# Designing a minibinder against an Archangium phosphopantetheine-binding protein

The target is a phosphopantetheine-binding protein from Archangium.

Target sequence: MSGDAKQRIRGFIAGLVEGHAGNTVFSDSESLFQSGRLDSMSAVELVTFLETEFGIDFANVDFDIAMLDSVDLIEGFVAPMLRPAAGGMSARR

Starting minibinder: SEENMEIIRDLLGIYILYRKIERLLIENGIDPEVIKEIRKIFLEKLEKLGEFMKNNDDIEEIIREFRKGLLYFIDLYFELLEIIKRQKQ

Modelled complex:
């Protein structure tokens, strides 16, 4: 359930880390942006991914990049918003 | 680093402004092909701005290029609002 979403997040982050030459090993709790491991365009790619993969509307969500700074944090940010993910449930904002 | 986080916040701010514009275009029935082209141009320009900010050590030059980028997207926003206003007539 939430493990499936976390695995998809982890897979996407792995792709970003691989694109940034250097050490590709990371843990779910490891800082991605504060550490400098990922850059500003990677943050844009992450936000775009979360919009398309999980239907998050960042135009109407108050957030800061610090809330997305690890796989664990990204999952914690996304999890409360996943209720309509199962089969196109018609949810209002 | 805080420098990296601030650059990220700046670019995400521009991205979020664009997403608000895109939502307005969708809500007002703008042709999806037009929206697709605007998105393509936007992402190309955002990527170039991000690369410039990452690769430049001159703080005054970085600030100047960021301001140019921001002004471009603000101008785009007002142009798109005028298109939307015309379509509501």
């Amino acid at each position: 359930m939430s493990g499936d979403a976390k695995q998809r997040i982890r897979g996407f982050i792995a792709g970003l880390v691989e694109g940034h030459a250097g050490n590709t090993v990371f843990s779910d709790s490891e800082s991605l942006f504060q550490s400098g491991r990922l850059d500003s365009m990677s943050a844009v790619e992450l936000v775009t991914f979360l919009e398309t993969e999980f239907g998050i509307d960042f135009a109407n969500v108050d957030f800061d990049i610090a809330m997305l700074d690890s796989v664990d944090l990204i999952e914690g940010f996304v999890a409360p918003m996943l209720r309509p993910a199962a089969g196109g449930m018609s949810a209002r904002r | 680093s805080e420098e990296n986080m601030e650059i990220i916040r700046d670019l995400l701010g521009i991205y979020i402004l664009y997403r608000k514009i895109e939502r307005l275009l969708i809500e007002n029935g703008i042709d999806p092909e037009v929206i697709k082209e605007i998105r393509k141009i936007f992402l190309e320009k955002l990527e170039k701005l991000g690369e410039f900010m990452k690769n430049n050590d001159d703080i005054e030059e970085i600030i100047r290029e960021f301001r140019k980028g921001l002004l471009y997207f603000i101008d785009l926003y007002f142009e798109l609002l005028e298109i939307i206003k015309r379509q509501k007539q």

Every structure and every effect on binding described here comes from computed models of the complex, not from measurement.

## The first helix and its neighbours

Candidate 1 makes three replacements in the binder: Arg9Tyr, Ile16Val and Leu46Val. It is predicted to bind the target worse than the starting design, which remains the running best. Tyr9 trades a salt bridge with the target's Asp64 for a hydrogen bond and packing. The shorter Val16 keeps target Phe63 but loses Phe58, while Val46 shifts from target Val44 to Met41. Giving up a charge pair while trimming two hydrophobic side chains may explain the decline.

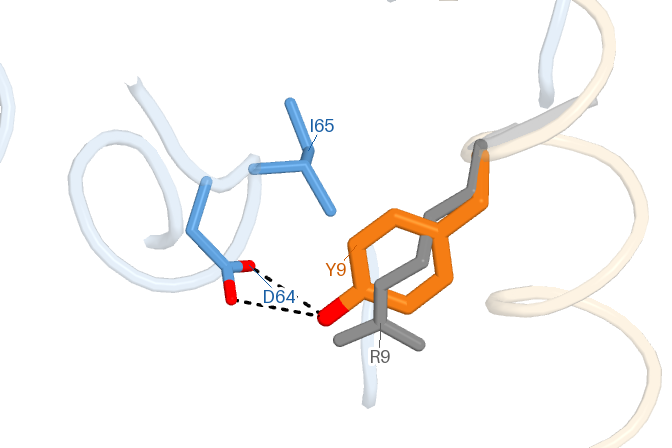
Arg9Tyr beside target Asp64 and Ile65, with the old side chain in gray, the new one in orange and target residues in blue. Here and below, any dashes link polar atoms that lie close in one sampled model; the description keeps to bonds found in a majority of the models.

Candidate 2 pairs Ile16Val with Glu51Lys. In silico, the pair should not alter affinity, and it is not kept. Val16 again loses target Phe58, while binder Lys20 gains a hydrogen bond to the backbone of target Ala59. Replacing the binder's Glu51 removes a like charge near target Asp39, but the lysine finds no steady partner.

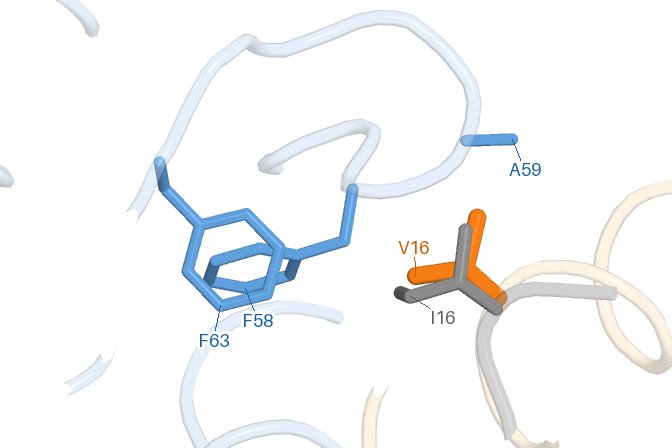
Ile16Val with target Phe58, Ala59 and Phe63.

Candidate 3 combines Met5Ile, Tyr15Gln and Lys20Phe. Its complex is predicted to be far less tight than that of the running best. The binder cannot be placed reliably, so only the old contacts offer clues. Tyr15 lies against target Val44 and Val47 and hydrogen bonds to Thr48 and Glu51, a double role that glutamine may struggle to fill. The packing of Met5 around target Phe33 and of Lys20 on target Ala59 is also at stake.

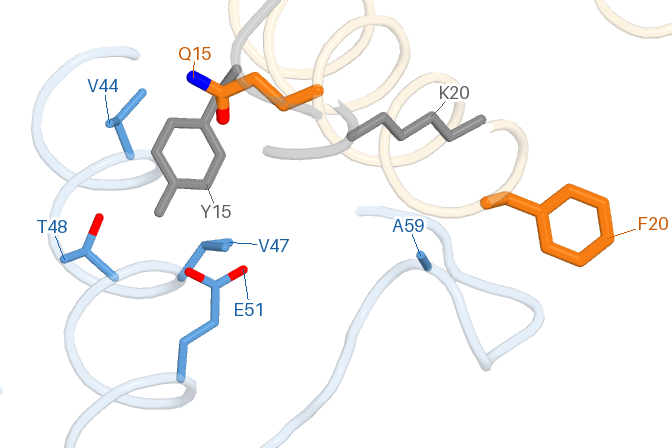
Tyr15Gln and Lys20Phe with target Val44, Val47, Thr48, Glu51 and Ala59.

Candidate 4 carries Ser1Asn and Leu11Ser. Its predicted binding resembles that of the running best, which stays in place. Asn1 loses a backbone hydrogen bond to target Gln34, and Ser11 only grazes target Ser40, where leucine rests against it. Neither original contact seems essential.

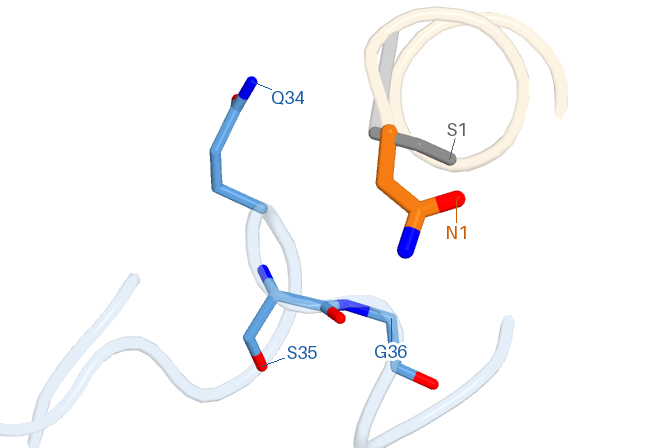
Ser1Asn near target Gln34, Ser35 and Gly36.

## The hydrophobic patch under binder Leu12

Candidate 5 brings Leu11Lys, Leu12Ile and Tyr15His. One would expect it to bind far more weakly than the running best, and its docking is uncertain. Leu12 normally touches the target's Ala43, Val44, Val47, Phe63 and Ile65. Isoleucine is similarly greasy but branches nearer the backbone, so it may fit this patch poorly, though either companion replacement could be responsible.

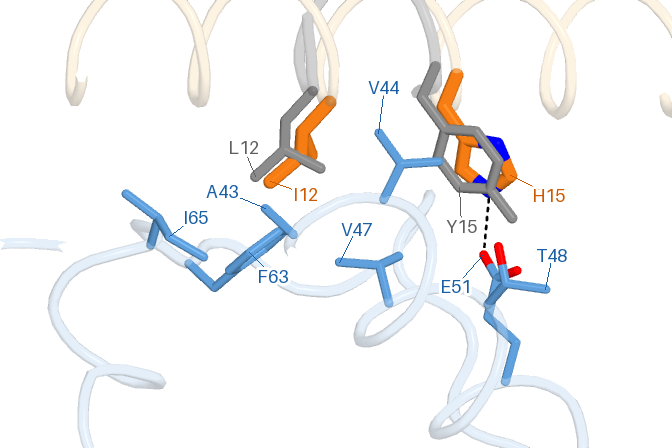
Leu12Ile and Tyr15His with target residues including Val44, Val47, Glu51 and Phe63.

Candidate 6, with Leu11Glu, Leu12Asp and Lys54His, is predicted to bind far worse, and no dependable arrangement emerges. Aspartate at position 12 would push a charge into the nonpolar patch, where shedding water is costly. Histidine, mostly neutral, would also be a poor substitute in Lys54's salt bridge with target Asp39.

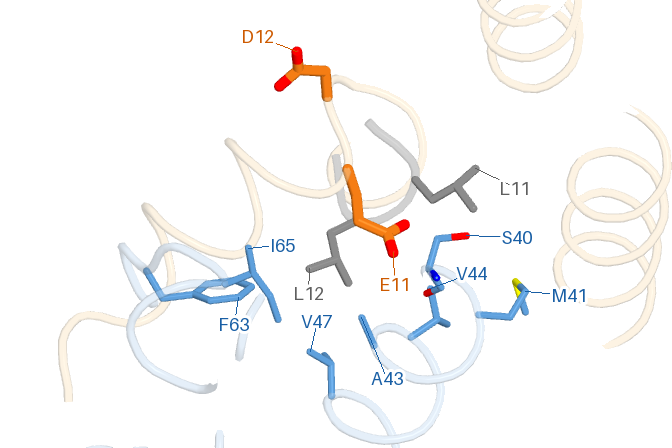
Leu12Asp and Leu11Glu laid onto the earlier design's pose, near target Ser40, Val44, Val47 and Phe63.

Candidate 7 introduces Leu12Phe and Tyr15Lys. In silico, these should lower affinity sharply, and the new contacts cannot be trusted. A rigid phenyl ring may be too bulky for leucine's place, while lysine, although it could pair with target Glu51, lacks tyrosine's broad face for covering the target's valines.

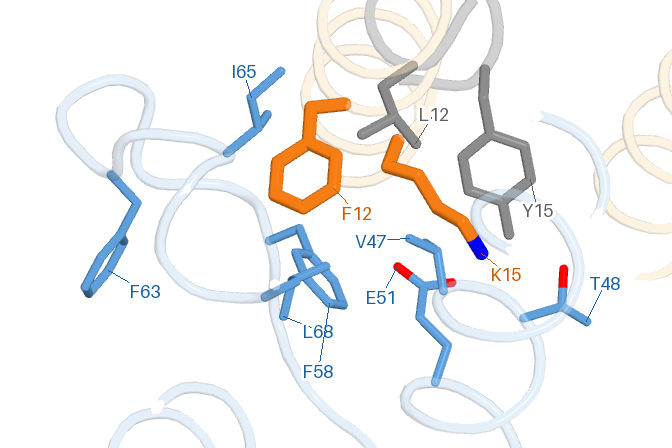
Leu12Phe and Tyr15Lys with target residues including Val47, Glu51, Phe58 and Phe63.

## Around target Ser40 and Met41

Candidate 8 contains Ile8Gln, Glu47Ile and Lys54Arg. The modelled complex binds less tightly than the running best. Ile8 nestles among target Phe33, Asp39, Ser40, Ala43 and Ile65, whereas Gln8 holds only Ser40, through packing and a backbone hydrogen bond. Binder Ser1 and Asn4 lose their hydrogen bonds too. Since Ile47 still meets target Met41 and Arg54 still pairs with target Asp39, position 8 is the likeliest source of the loss.

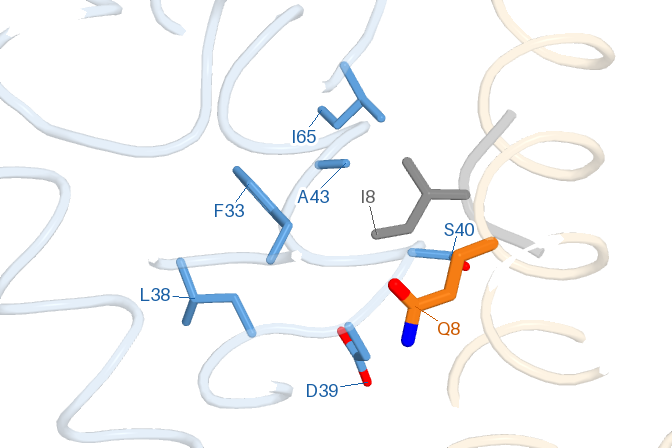
Ile8Gln among target Phe33, Leu38, Asp39, Ser40, Ala43 and Ile65.

Candidate 9 joins Ile16Val to Gly50Lys. Its predicted binding surpasses that of the running best, and both replacements are carried forward. Where glycine offers almost nothing, Lys50 reaches from the second helix to lie against target Met41, plausibly using its hydrocarbon stem. Binder Leu11 gains target Met41 and Val44, although other contacts go, including Tyr15's hydrogen bond to target Thr48. Val16 behaves as in candidate 2, which points toward Lys50 without isolating it.

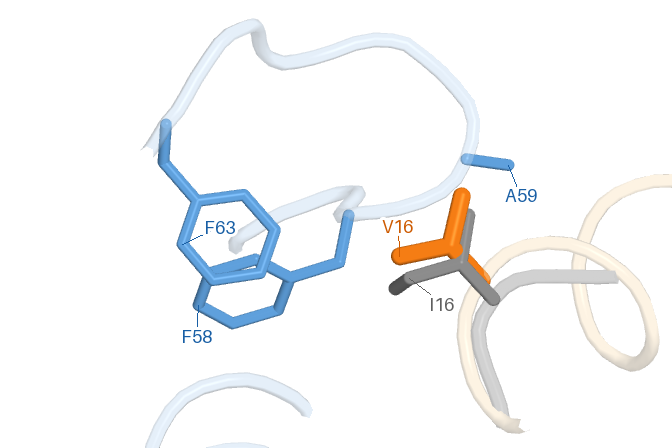
Ile16Val beside target Phe58, Ala59 and Phe63.

Candidate 10 adds Leu11Phe, Leu12Gly and Arg23Ala to this new running best. One would expect much weaker binding, and the model settles on no clear placement. Glycine removes the side chain covering the hydrophobic patch and tends to loosen helices. Phe11 might also crowd target Met41 and Val44, while Arg23 has only glancing contacts to lose.

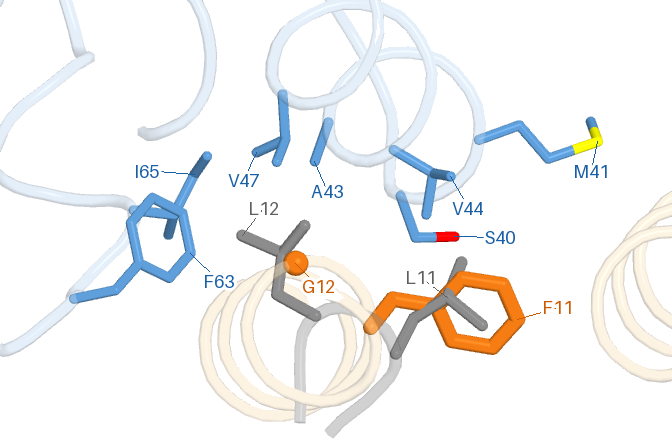
Leu12Gly and Leu11Phe with target residues including Met41, Val44, Val47 and Phe63.

## The binder's N-terminal end and the target's loops

Candidate 11, bearing Asn4Arg and Ile7Arg, is predicted to bind far worse. Asn4 hydrogen bonds to the backbone of target Phe33 and Leu38, whereas Arg4 simply leans on target Gly36. Binder Ser1 also loses its bond to target Gln34. Ile7 only brushes target Ser40 and Arg7 has no stable partner, so the contacts say little about that position's share.

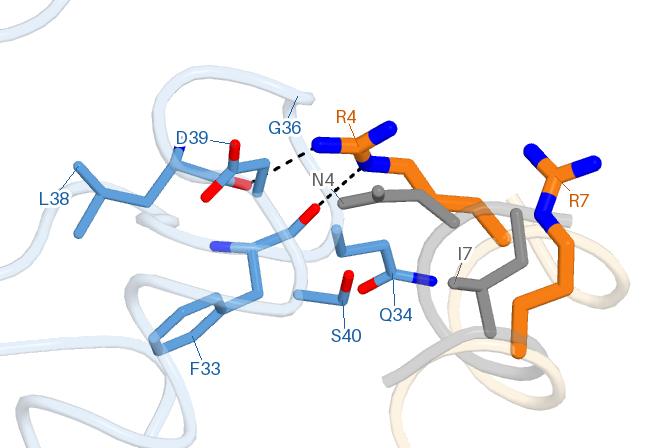
Asn4Arg and Ile7Arg near target Phe33, Gly36, Leu38 and Ser40.

Candidate 12 makes the replacements Ser1Tyr, Ile7Tyr and Arg9Lys. In silico, they should greatly lower affinity, and they leave the binder's position unresolved. Lysine keeps Arg9's charge but may not reproduce its salt bridge with target Asp64 or its packing on Ile65. The two new rings could also be hard to accommodate.

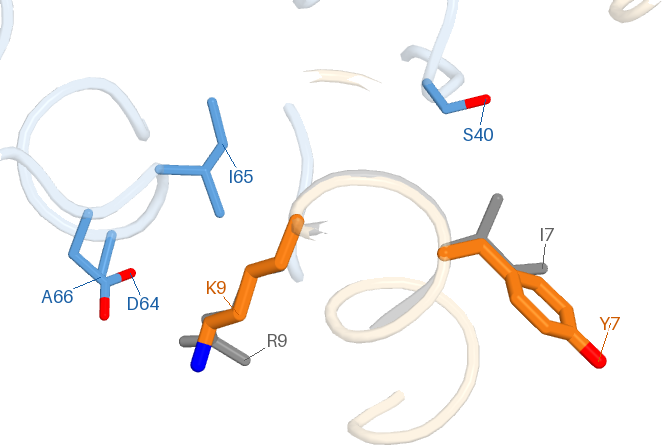
Arg9Lys and Ile7Tyr with target Ser40, Asp64, Ile65 and Ala66.

Candidate 13 combines Asn4Val, Leu12Met and Arg23His. Its complex is computed to be about as tight as that of the running best, and it is not adopted. Flexible, nonpolar Met12 keeps leucine's partners except target Ile65. Val4 gives up the bonds to the target's backbone, while His23 hydrogen bonds to target Asp57 and touches Ala59, so gains and losses may cancel.

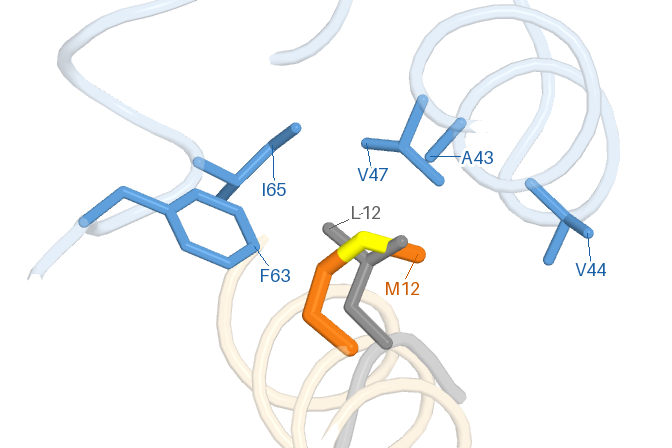
Leu12Met against target Ala43, Val44, Val47, Phe63 and Ile65.

## The nonpolar face of the first helix

Candidate 14 has Ile8Leu and Val16Thr. Its predicted binding trails far behind that of the running best. Leu8 retains target Phe33, Ser40 and Ile65 and swaps Asp39 for Ala43, while the more polar Thr16 scarcely reaches target Phe63. Binder Leu12 loses target Val44, and binder Asn4 loses its bond to target Phe33. Such a large drop from modest changes suggests that this face is sensitive to shape, polarity or both.

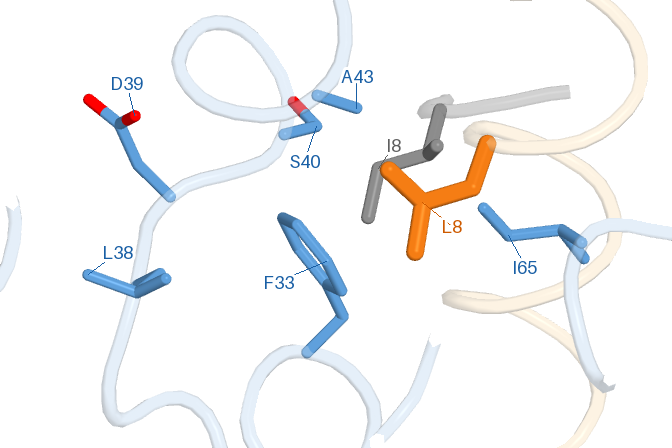
Ile8Leu with target residues including Phe33, Asp39, Ala43 and Ile65.

Candidate 15 carries Ile8Glu, Arg23Asn and Met53Asn. One would expect it to bind far more weakly, and it yields no convincing complex. Glu8 would put a negative charge beside target Asp39 and against the nonpolar Phe33 and Ile65. Binder Arg23 and Met53 make only faint contacts in the running best, though their replacements may contribute.

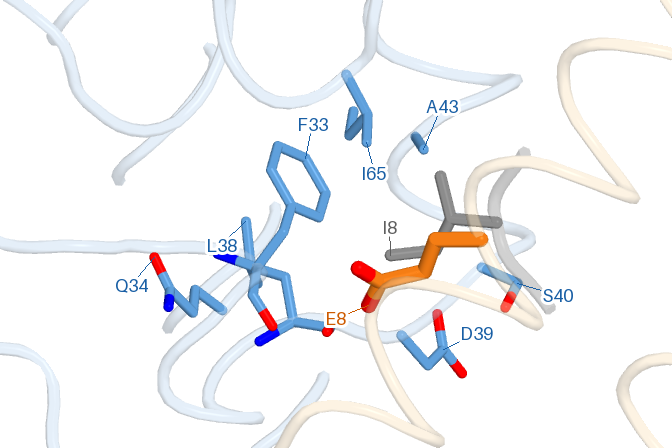
Ile8Glu with target residues including Phe33, Asp39, Ser40 and Ile65.

Candidate 16, with Leu12Phe, Leu46Arg and Phe66Ala, is predicted to bind much worse, again without a reliable docking. As in candidate 7, a ring at position 12 may not fit. Arg46 also puts a charge where leucine meets target Met41, and removing Phe66 from the third helix could disturb the binder's own packing.

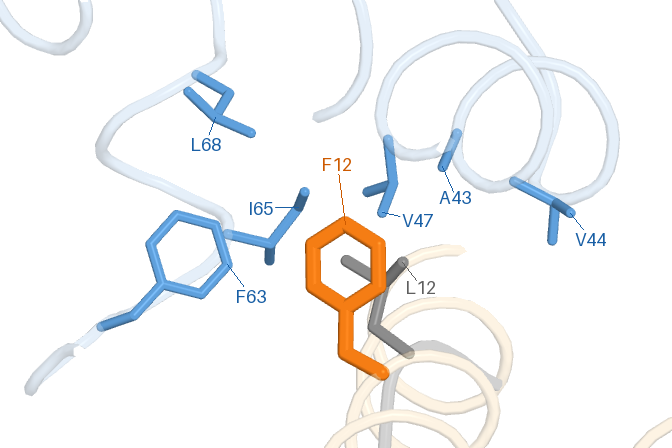
Leu12Phe among target Ala43, Val44, Val47, Phe63, Ile65 and Leu68.

## The flank facing target Ser40 to Val44

Candidate 17 introduces Ile7Phe, Leu11Glu and Lys20Glu. In silico, the set should reduce affinity steeply, and the resulting geometry is uncertain. Glu11 would bring a carboxylate to target Met41 and Val44, and Glu20 might forfeit lysine's hydrogen bond to the backbone of target Ala59. Extra negative charge probably suits this acidic site poorly.

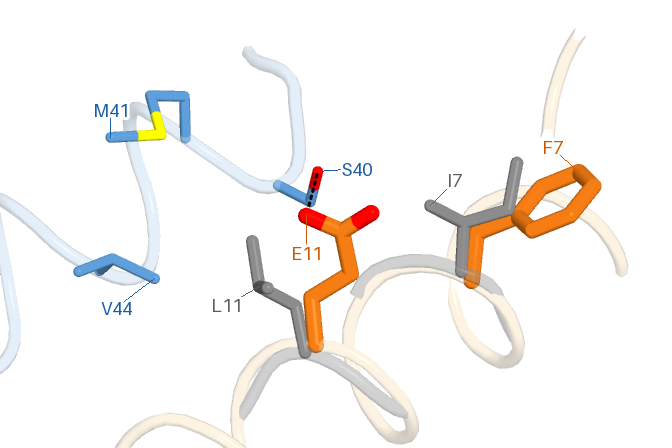
Leu11Glu and Ile7Phe beside target Ser40, Met41 and Val44.

Candidate 18 brings Asn4Arg, Leu11Ala and Leu46Met. The modelled complex binds more tightly than the running best, and all three replacements are kept. Met46 spans target Met41 and Val44, where Leu46 reaches only Met41, and binder Phe66 now meets Met41 too. Binder Tyr15 shifts its packing from target Glu51 to Phe58. Arg4 and Ala11 hardly touch the target, giving up hydrogen bonds and packing respectively. The small alanine may let its neighbours close in, but no replacement is tested alone.

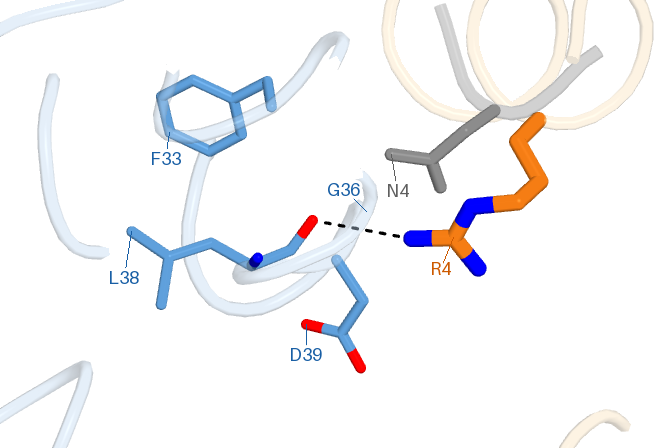
Asn4Arg near target Phe33, Gly36, Leu38 and Asp39.

Candidate 19 adds Ile7Arg, Ile74Lys and Ile83Lys. Its predicted binding falls far short of the running best, so it is set aside. Position 7 only skims target Ser40 before and after, and positions 74 and 83, on the third helix, make no lasting target contact. Binder Ile8 loses target Asp39, but the contacts do not explain so large a drop. Swapping three isoleucines for charged residues might unsettle the helical bundle.

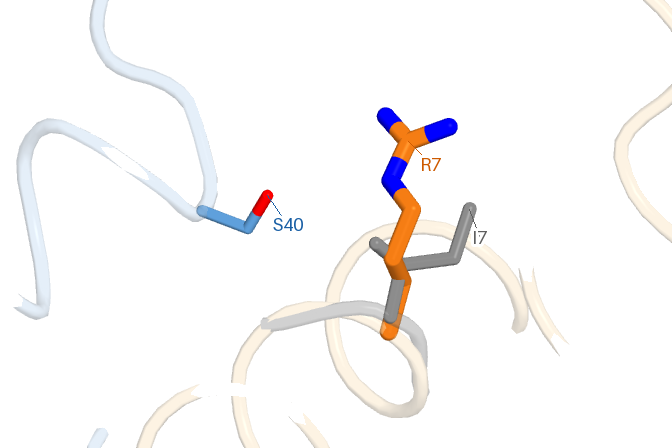
Ile7Arg beside target Ser40.

## The interface as a whole

The best design overall is candidate 18, which carries Asn4Arg, Leu11Ala, Ile16Val, Leu46Met and Gly50Lys. It is predicted to bind far better than the starting design, with a confidently modelled interface.

Final sequence: SEERMEIIRDALGIYVLYRKIERLLIENGIDPEVIKEIRKIFLEKMEKLKEFMKNNDDIEEIIREFRKGLLYFIDLYFELLEIIKRQKQ

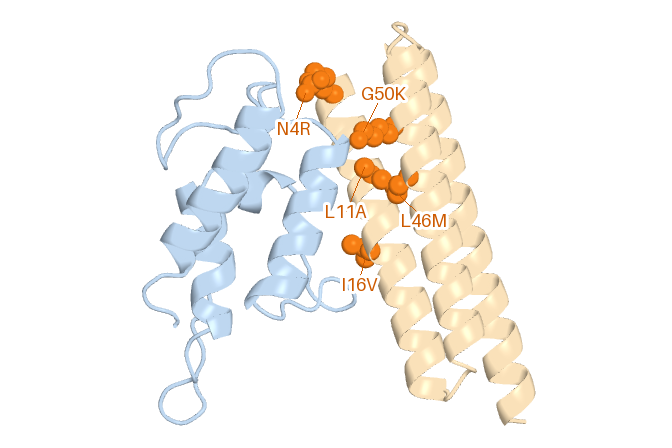
The final complex, with the target in pale blue, the binder in pale orange and side chains that differ from the start as orange spheres.

The predictions favor a well-fitted nonpolar stripe along the binder's first helix. Met5 and Ile8 cover target Phe33 and Ile65, Leu12 sits on the patch around target Val47, and Val16 meets target Phe63. Isoleucine is preferred at position 8 and leucine at 12, where methionine appears tolerable. Tyr15 supplies both a ring for target Val47 and Phe58 and a hydrogen bond to target Glu51.

Around that stripe, the models favor long, positive side chains: binder Arg9, Arg19 and Arg23 pair with target Asp64, Glu51 and Asp57 respectively, and binder Lys20 bonds to the backbone of target Ala59. They also favor enclosing target Met41. Both improvements add packing there, and it ends up surrounded by binder Met46, Lys50, Met53 and Phe66. Position 11 can be small, and the hydrogen bonds from positions 1 and 4 appear dispensable.

Because every candidate changes several residues, the warnings are inferences. The predictions favor avoiding polar or charged residues at binder position 8, glycine, aspartate or a bulky ring at 12, and the loss of tyrosine at 15. They also lean against charged or aromatic residues at 7 and 11, and against stripping hydrophobic side chains from the third helix, even where these make no steady contact with the target.